User: The target is a helix-turn-helix transcriptional regulator from Pseudomonas.

Target sequence: MSDYLLDFVKVSQKICLSRYTIYRLINDETFPKPRKIGKASRWINSEIEAWMKNLPAASADAQDYKAADL

Starting antibody Fv, with heavy (HC) and light (LC) chains each numbered sequentially: VH: EVQLQQSGAELVRPGASVKLSCTASGFTISNYYFHWVKQRPEQGLEWIGRIDTEDGSTRYAPKFQDKATITADTSSNTAYLQLSSLTSEDTAVYYCTRSTVVSMTMLDYWGQGTTLTVSS VL: DIQMTQTTSSLSASLGDRVTISCRASQDTGYLRNWYQQKPDGTVKLLIYYANRLGSGVPSRFSGSGSGTDYSLTISNLEQEDIATYFCQQFYDRLWTFGGGTKVEIK

Predicted structure:
Amino acid sequence: MSDYLLDFVKVSQKICLSRYTIYRLINDETFPKPRKIGKASRWINSEIEAWMKNLPAASADAQDYKAADL
Amino acid sequence: EVQLQQSGAELVRPGASVKLSCTASGFTISNYYFHWVKQRPEQGLEWIGRIDTEDGSTRYAPKFQDKATITADTSSNTAYLQLSSLTSEDTAVYYCTRSTVVSMTMLDYWGQGTTLTVSS
Amino acid sequence: DIQMTQTTSSLSASLGDRVTISCRASQDTGYLRNWYQQKPDGTVKLLIYYANRLGSGVPSRFSGSGSGTDYSLTISNLEQEDIATYFCQQFYDRLWTFGGGTKVEIK
């Protein structure tokens, strides 16, 4: 499967998390690092999917994720 | 293949400064956090700090804030650790390591370590 | 300050034994717990991440468990190549903190 880039809106839609939550994860350094193309930030789709696979099970309370958003 | 190649052993006098290097091959450092970790004889690992190679921003453990300076040069694919005002407490092996692009919290590849000896 | 304590600094076991290494954090900081293996030659490798997930290429005889302040690494069937020092590590409030290490030897 070929990989592809996502902008912020597409990332938010894909993982179903709010802008506020995603910025919190980025600030806490617990979210995939984007690639910069000029001023634009882009995420590699396969890296977002790998990040999703590493999320804790629904019964876990992950301090870094603020479990209410899962 | 991913490799982190560190500079060779250093023997320095107290009061001097030293700059250790870590050159990456098999990947481009611009998309990673690079970390430095200290290990004294008979002691555990101590995280010194990390650099975001995209914008050059750094974060240090409080103990190292006035001791260490971490830099990177993306054109040479190399990260650096500078240690100042050396004392015998700085005698240790220093590792460079990187965070993964998927999780910035885990350290997935480590250099071979550089031995620094500060002779009194 | 978050401290990570591995109360056992050294242990000896026989080939084939089940070995468990403990790590305690001074407070409950979540599940971002990792384990690293340092071979006698100084080579360091990520073994376990997020408390219980295997790193790339890590044999299934390694496992991690725990929650709250108490975490452990288990080697279900000790092999000669598992002679090493094992470090727990956590990420909290943008700091990486390591335990003191547990050296595993073959008796």
């Amino acid at each position: 499967m070929s990989d592809y880039l996502l902008d912020f809106v597409k990332v938010s839609q894909k993982i179903c998390l709010s802008r506020y939550t995603i910025y919190r994860l980025i600030n806490d350094e617990t979210f995939p690092k984007p690639r910069k193309i000029g001023k634009a930030s882009r995420w590699i789709n396969s890296e977002i999917e790998a990040w999703m696979k590493n999320l804790p099970a629904a019964s876990a309370d992950a301090q870094d994720y603020k479990a209410a958003d899962l | 293949e991913v490799q982190l190649q560190q500079s060779g052993a250093e023997l320095v006098r107290p009061g001097a400064s030293v700059k250790l290097s870590c050159t990456a091959s098999g990947f481009t450092i611009s998309n990673y956090y690079f970390h430095w970790v200290k290990q004294r004889p008979e002691q555990g690992l101590e995280w010194i700090g990390r650099i975001d190679t995209e914008d050059g921003s750094t974060r240090y453990a409080p103990k190292f804030q006035d001791k260490a300076t971490i830099t990177a040069d993306t054109s040479s694919n190399t990260a650096y650790l500078q240690l100042s005002s050396l004392t015998s407490e700085d005698t240790a092996v220093y590792y460079c390591t990187r965070s993964t692009v998927v999780s910035m919290t885990m350290l997935d590849y480590w250099g071979q370590g550089t031995t620094l000896t500060v002779s009194s | 300050d978050i401290q990570m304590t591995q109360t056992t600094s050294s242990l000896s076991a026989s080939l084939g034994d089940r070995v468990t290494i403990s790590c305690r954090a001074s407070q409950d900081t979540g599940y971002l717990r990792n384990w690293y293996q340092q071979k006698p030659d100084g080579t360091v490798k990520l073994l376990i991440y997020y408390a219980n997930r295997l790193g790339s290429g890590v044999p299934s005889r390694f496992s991690g468990s725990g929650s709250g302040t108490d975490y452990s690494l288990t080697i279900s069937n000790l092999e000669q190549e598992d002679i090493a020092t094992y470090f727990c590590q956590q990420f909290y409030d943008r700091l990486w903190t390591f335990g003191g290490g547990t050296k595993v030897e073959i008796k």

Expert: All structures and effects here are computed predictions, not measurements.

User: What do HC Thr105Gly, LC Thr29Ile and LC Arg53Lys do?

Expert: The start has no reliable pose, so its residues have no assignable contacts. The predicted effect is negative, and the pose stays uncertain. The start remains the working design.

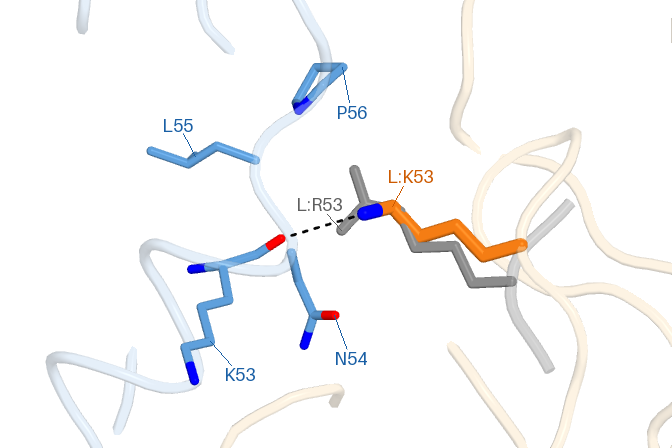
LC Arg53Lys near target Asn54 and Leu55, with the old side chain gray, the new orange and the target blue. In every panel, a dashed line is a polar contact in that particular model; the discussion ignores those that don't recur across predictions.

User: How about HC Tyr33Arg with LC Tyr50Lys?

Expert: Neither tyrosine has a known partner. Trading both rings for positive charges has a negative predicted effect, with no pose to explain it.

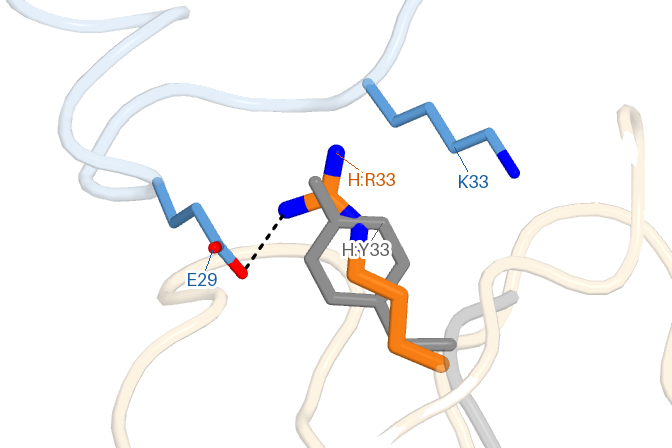
HC Tyr33Arg with target Glu29 and Lys33.

User: And HC Val102Thr with LC Phe91Gly?

Expert: These loop residues also lack defined contacts. The prediction is negative. Both swaps remove hydrophobic surface, but placement remains too uncertain to blame that.

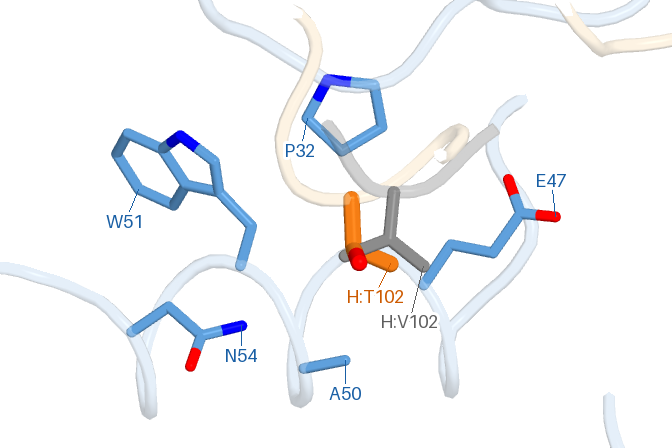
HC Val102Thr with target Glu47 and Ala50.

User: What about HC Ser103Phe, HC Met104Phe and LC Arg53Lys?

Expert: None has an established contact. The predicted effect is negative, and two added rings in CDR-H3, the third HC binding loop, bring no settled pose.

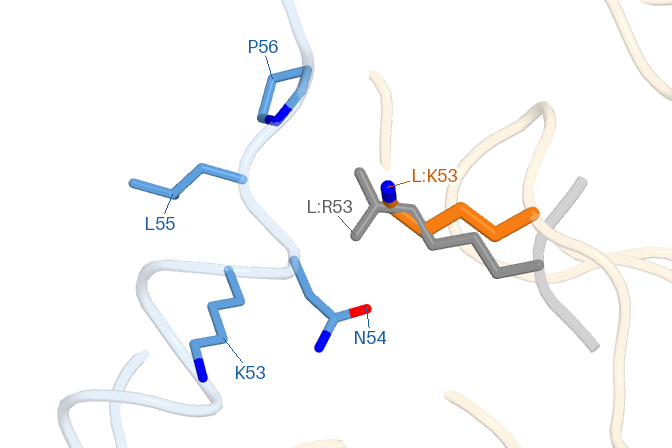
LC Arg53Lys with target Asn54, Leu55 and Pro56.

User: What happens with HC Val101Ser and HC Met104Pro?

Expert: Both sit in CDR-H3, without known partners. The predicted effect is about neutral and the pose unresolved, so the start stays.

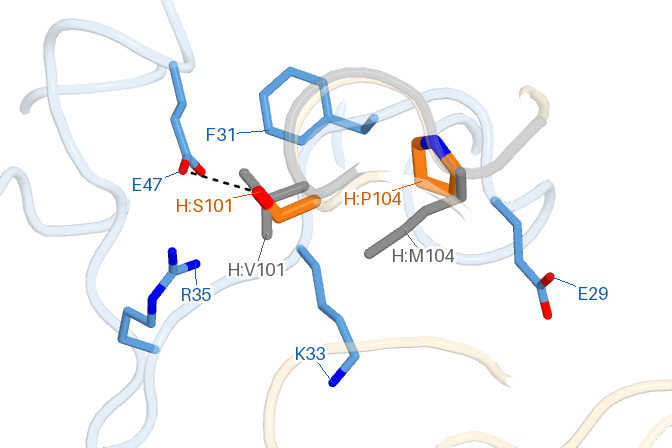
HC Val101Ser and Met104Pro with target Glu29, Phe31 and Lys33.

User: And HC Thr100Ser with HC Ser103Ile?

Expert: These CDR-H3 residues have no assignable contacts either. The predicted effect is strongly positive, making this the working design. A confident pose appears, with HC Ile103 against target Asn54, while HC Ser100 has no stable target contact. Isoleucine may supply packing surface and serine may ease the loop's shape, but neither is tested alone.

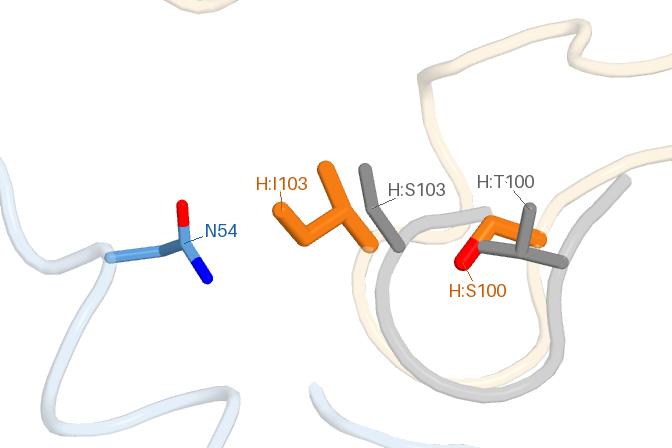
HC Thr100Ser and Ser103Ile with target Asn54.

User: What do HC Met104Pro and LC Leu32Tyr do?

Expert: The methionine rests on target Lys33, and the leucine grazes target Thr30. The prediction is negative, so neither is kept. The proline meets target Glu29, Thr30 and Phe31, and the tyrosine presses on Thr30. HC Asn31 leaves target Lys33 and Pro34 for Arg35, while HC Glu54 gains a salt bridge to target Lys33 and a hydrogen bond to the Lys36 backbone. These exchanges do not clearly explain the decline.

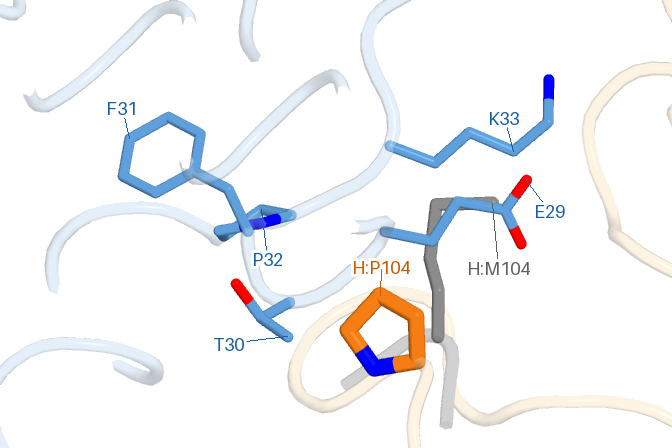
HC Met104Pro with target Glu29, Thr30, Phe31 and Lys33.

User: How about HC Arg50Phe with LC Arg53Ser?

Expert: HC Arg50 forms a salt bridge with target Glu29. LC Arg53 lies against target Asn54 and hydrogen-bonds to the backbone of Asn54 and Leu55. The predicted effect is strongly negative, and the pose becomes unreliable. Phenylalanine cannot pair with a carboxylate, and serine is probably too short to reach that backbone. Either could matter.

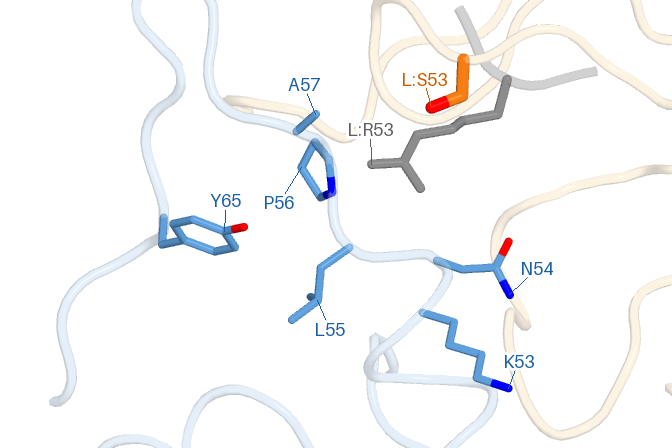
LC Arg53Ser with target Asn54 and Leu55.

User: And HC Tyr33His with HC Val101His?

Expert: The tyrosine hydrogen-bonds to target Glu29 and lies against Glu29 and Lys33. The valine shares a backbone hydrogen bond with target Lys33. A large negative effect is predicted. The pose shifts, HC His33 only brushes Glu29, and HC Asn31 loses target Lys33 and Pro34. HC His101 keeps the backbone bond and adds packing. New salt bridges to Lys33 and Glu29 apparently cannot compensate, perhaps because the tyrosine's fit matters more.

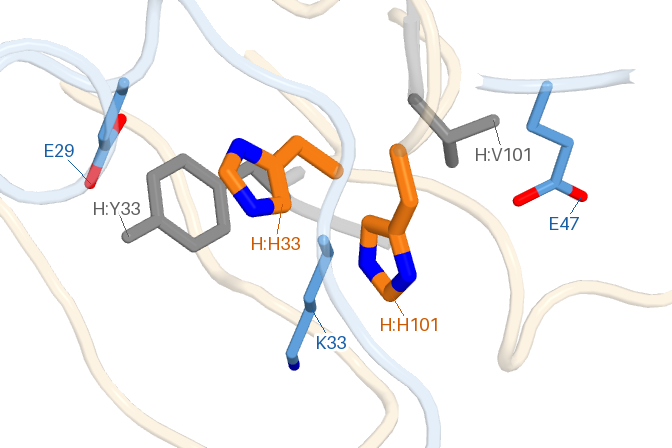
HC Tyr33His and Val101His with target Glu29, Lys33 and Glu47.

User: What about HC Met104Phe with LC Arg53Lys?

Expert: The methionine contacts target Lys33, and the arginine holds the backbone of target Asn54 and Leu55. The prediction is sharply negative, with no dependable pose. Lysine keeps the charge but lacks arginine's broad hydrogen-bonding head, and a rigid ring may not fit where methionine bends.

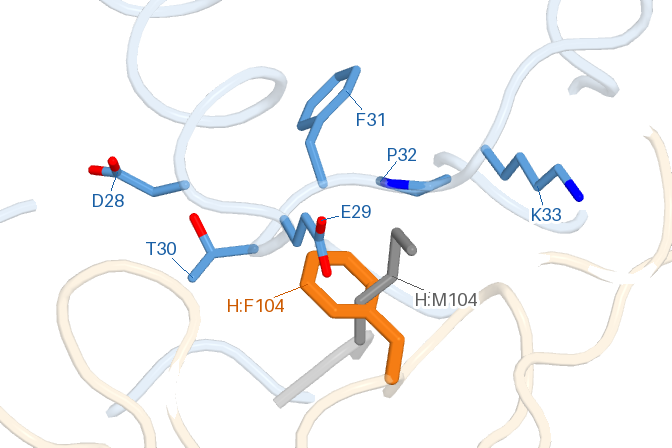
HC Met104Phe with target Glu29 through Lys33.

User: What happens with HC Arg50Leu, LC Tyr31Leu and LC Arg53Pro?

Expert: The arginines hold target Glu29 and the Asn54–Leu55 backbone, respectively, and the tyrosine lies on target Pro56. The predicted effect is large and negative. Confidence in the pose vanishes, plausibly because a salt bridge, hydrogen bond donors and a ring against proline all go at once.

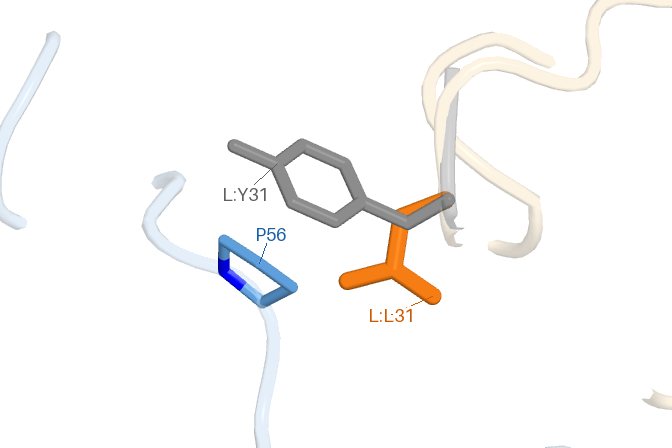
LC Tyr31Leu overlaid on the earlier pose, with target Pro56.

User: And HC Met104Pro, HC Thr105Gly and HC Met106Thr?

Expert: HC Met104 rests on target Lys33, HC Thr105 skims target Glu29 and Thr30, and HC Met106 has no stable target contact. The predicted effect is positive, and all three enter the working design. The pose shifts, seating HC Pro104 against target Thr30, Phe31 and Trp51, while the other two make no lasting contact. HC Asn31 and Glu54 rearrange as in the design with LC Leu32Tyr. Proline's compact ring plausibly suits this aromatic patch, but its earlier neutral and negative results suggest it depends on its neighbors, perhaps a flexible glycine.

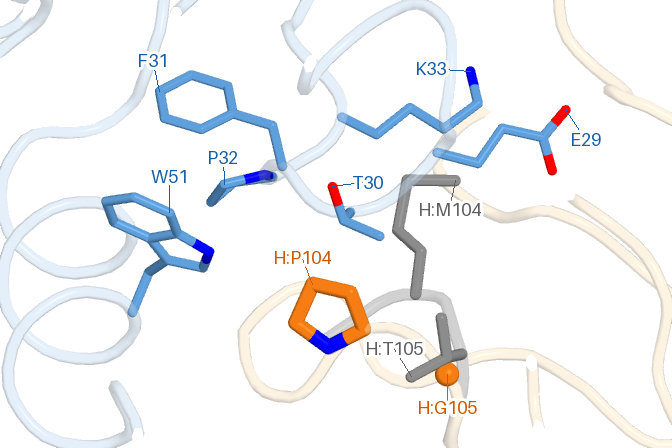
HC Met104Pro and Thr105Gly with target Thr30, Phe31 and Trp51.

User: How about HC Arg50Val with LC Arg94His?

Expert: HC Arg50 pairs with target Glu29, and LC Arg94 lies along target Asp28 and Glu29. The prediction is strongly negative, leaving no trustworthy pose. Removing two positive charges beside this acidic loop is the likely reason.

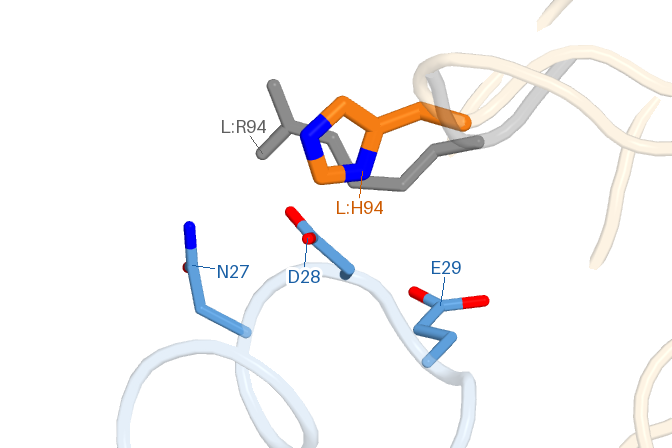
LC Arg94His overlaid on the earlier pose, with target Asp28 and Glu29.

User: What do HC Ile103Asn and LC Arg53Trp do?

Expert: Both original residues touch target Asn54, and the arginine also bonds to the backbone there and at Leu55. A large negative effect is predicted, and the pose is lost. Asparagine offers less nonpolar surface, and tryptophan probably cannot reproduce arginine's bonds.

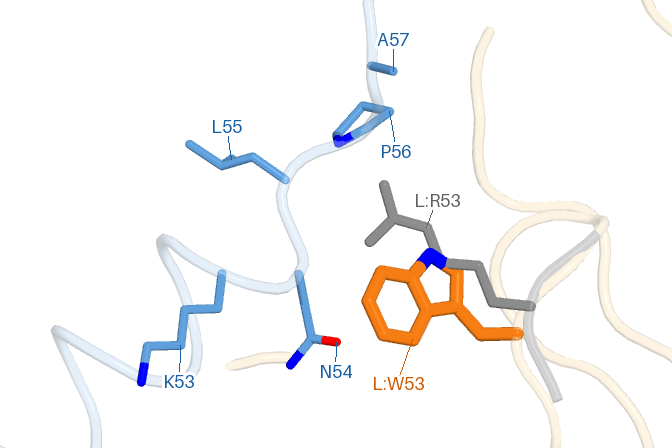
LC Arg53Trp overlaid on the earlier pose, with target Asn54 and Leu55.

User: And HC Tyr33Asn with HC Pro104Arg?

Expert: The tyrosine lies against target Glu29 and Lys33, the proline against target Thr30, Phe31 and Trp51. The predicted effect is heavily negative, without a reliable pose. Asparagine gives up the broad ring, and a long, charged arginine probably suits the aromatic patch poorly.

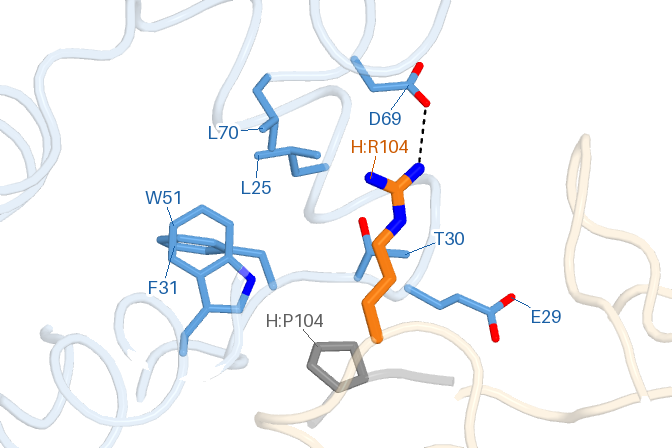
HC Pro104Arg with target Thr30, Phe31 and Trp51.

User: What about HC Tyr32His with HC Glu54Asp?

Expert: The tyrosine grazes target Lys33. The glutamate forms a salt bridge with Lys33, touches target Lys36 and hydrogen-bonds to its backbone. The prediction is positive, so both join the working design. Histidine still only brushes Lys33. Aspartate keeps the salt bridge and packing but loses the backbone bond, while HC Ser30's backbone gains a hydrogen bond to Lys33. The shorter acid may let the loops close around that lysine, though histidine could contribute.

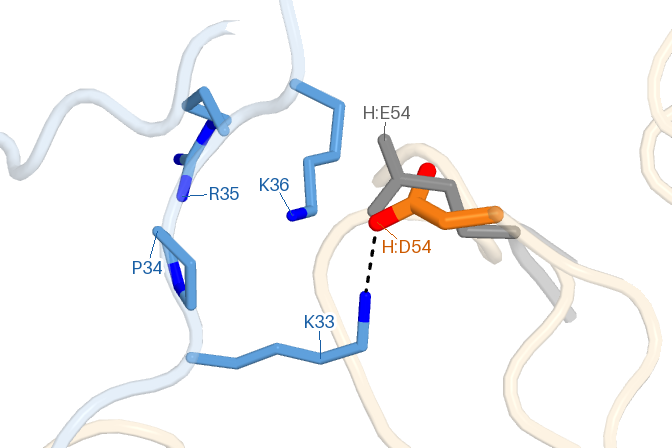
HC Glu54Asp with target Lys33 and Lys36.

User: And HC Val102Trp with LC Tyr50His?

Expert: The valine sits against target Glu47 and Ala50, and the tyrosine skims target Asn54. The predicted effect is strongly negative. Both replacements keep those contacts, but HC Asp52 loses its packing on target Lys33, and HC Val101 on target Pro32. Tryptophan's bulk may wedge the surfaces apart, though the histidine is not ruled out.

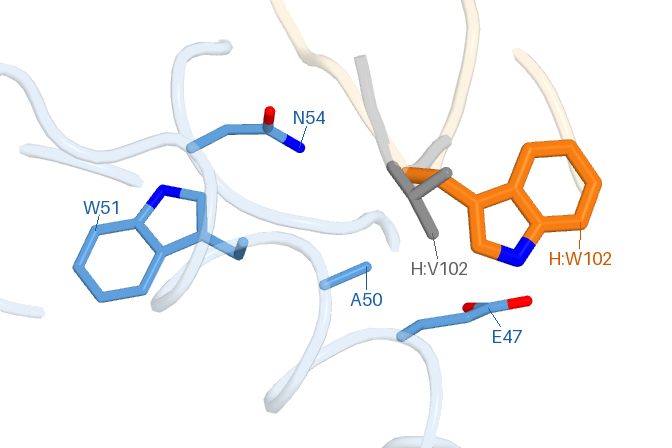
HC Val102Trp with target Glu47, Ala50 and Asn54.

User: Which design is best overall?

Expert: The one carrying HC Tyr32His, Glu54Asp, Thr100Ser, Ser103Ile, Met104Pro, Thr105Gly and Met106Thr, with LC unchanged. It has a confident modelled interface and a strongly positive predicted effect relative to the start.

Final sequence: VH: EVQLQQSGAELVRPGASVKLSCTASGFTISNHYFHWVKQRPEQGLEWIGRIDTDDGSTRYAPKFQDKATITADTSSNTAYLQLSSLTSEDTAVYYCTRSSVVIPGTLDYWGQGTTLTVSS VL: DIQMTQTTSSLSASLGDRVTISCRASQDTGYLRNWYQQKPDGTVKLLIYYANRLGSGVPSRFSGSGSGTDYSLTISNLEQEDIATYFCQQFYDRLWTFGGGTKVEIK

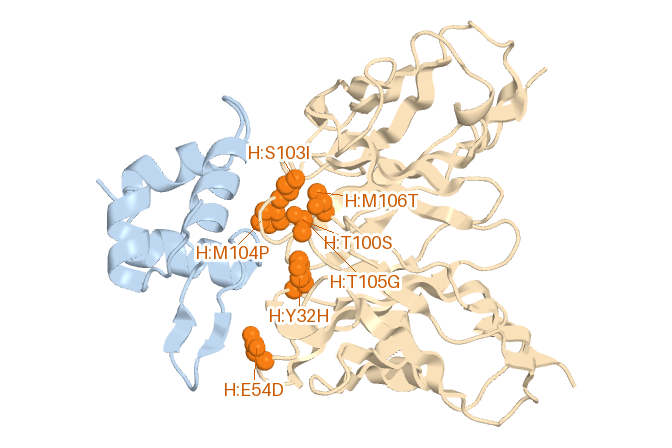
The final complex, with the target pale blue, the binder pale orange and side chains differing from the start as orange spheres.

User: What does this target want from a binder?

Expert: The predictions favor positive charge at the target's Asp28–Glu29 loop, from HC Arg50, HC Arg59 and LC Arg94, and short acids at target Lys33, from HC Asp52 and Asp54. HC Tyr33 spans Glu29 and Lys33, LC Phe91 covers Glu29 and Thr30, and HC Asn31 hydrogen-bonds to target Arg35.

Compact nonpolar residues suit CDR-H3: HC Val101 and Val102 against target Pro32, Glu47 and Ala50, and HC Pro104, followed by glycine, against target Phe31 and Trp51. HC Ile103 arrives with the confident pose and seems worth keeping, despite having no clear final contact. LC Arg53 and Tyr49 supply hydrogen bonds around target Asn54, and LC Tyr31 covers target Pro56.

The predictions disfavor replacing HC Arg50, HC Tyr33 or LC Arg53, even arginine with lysine, and putting bulky residues at HC 102 or 104. Every design combines swaps, so these individual preferences remain inferences.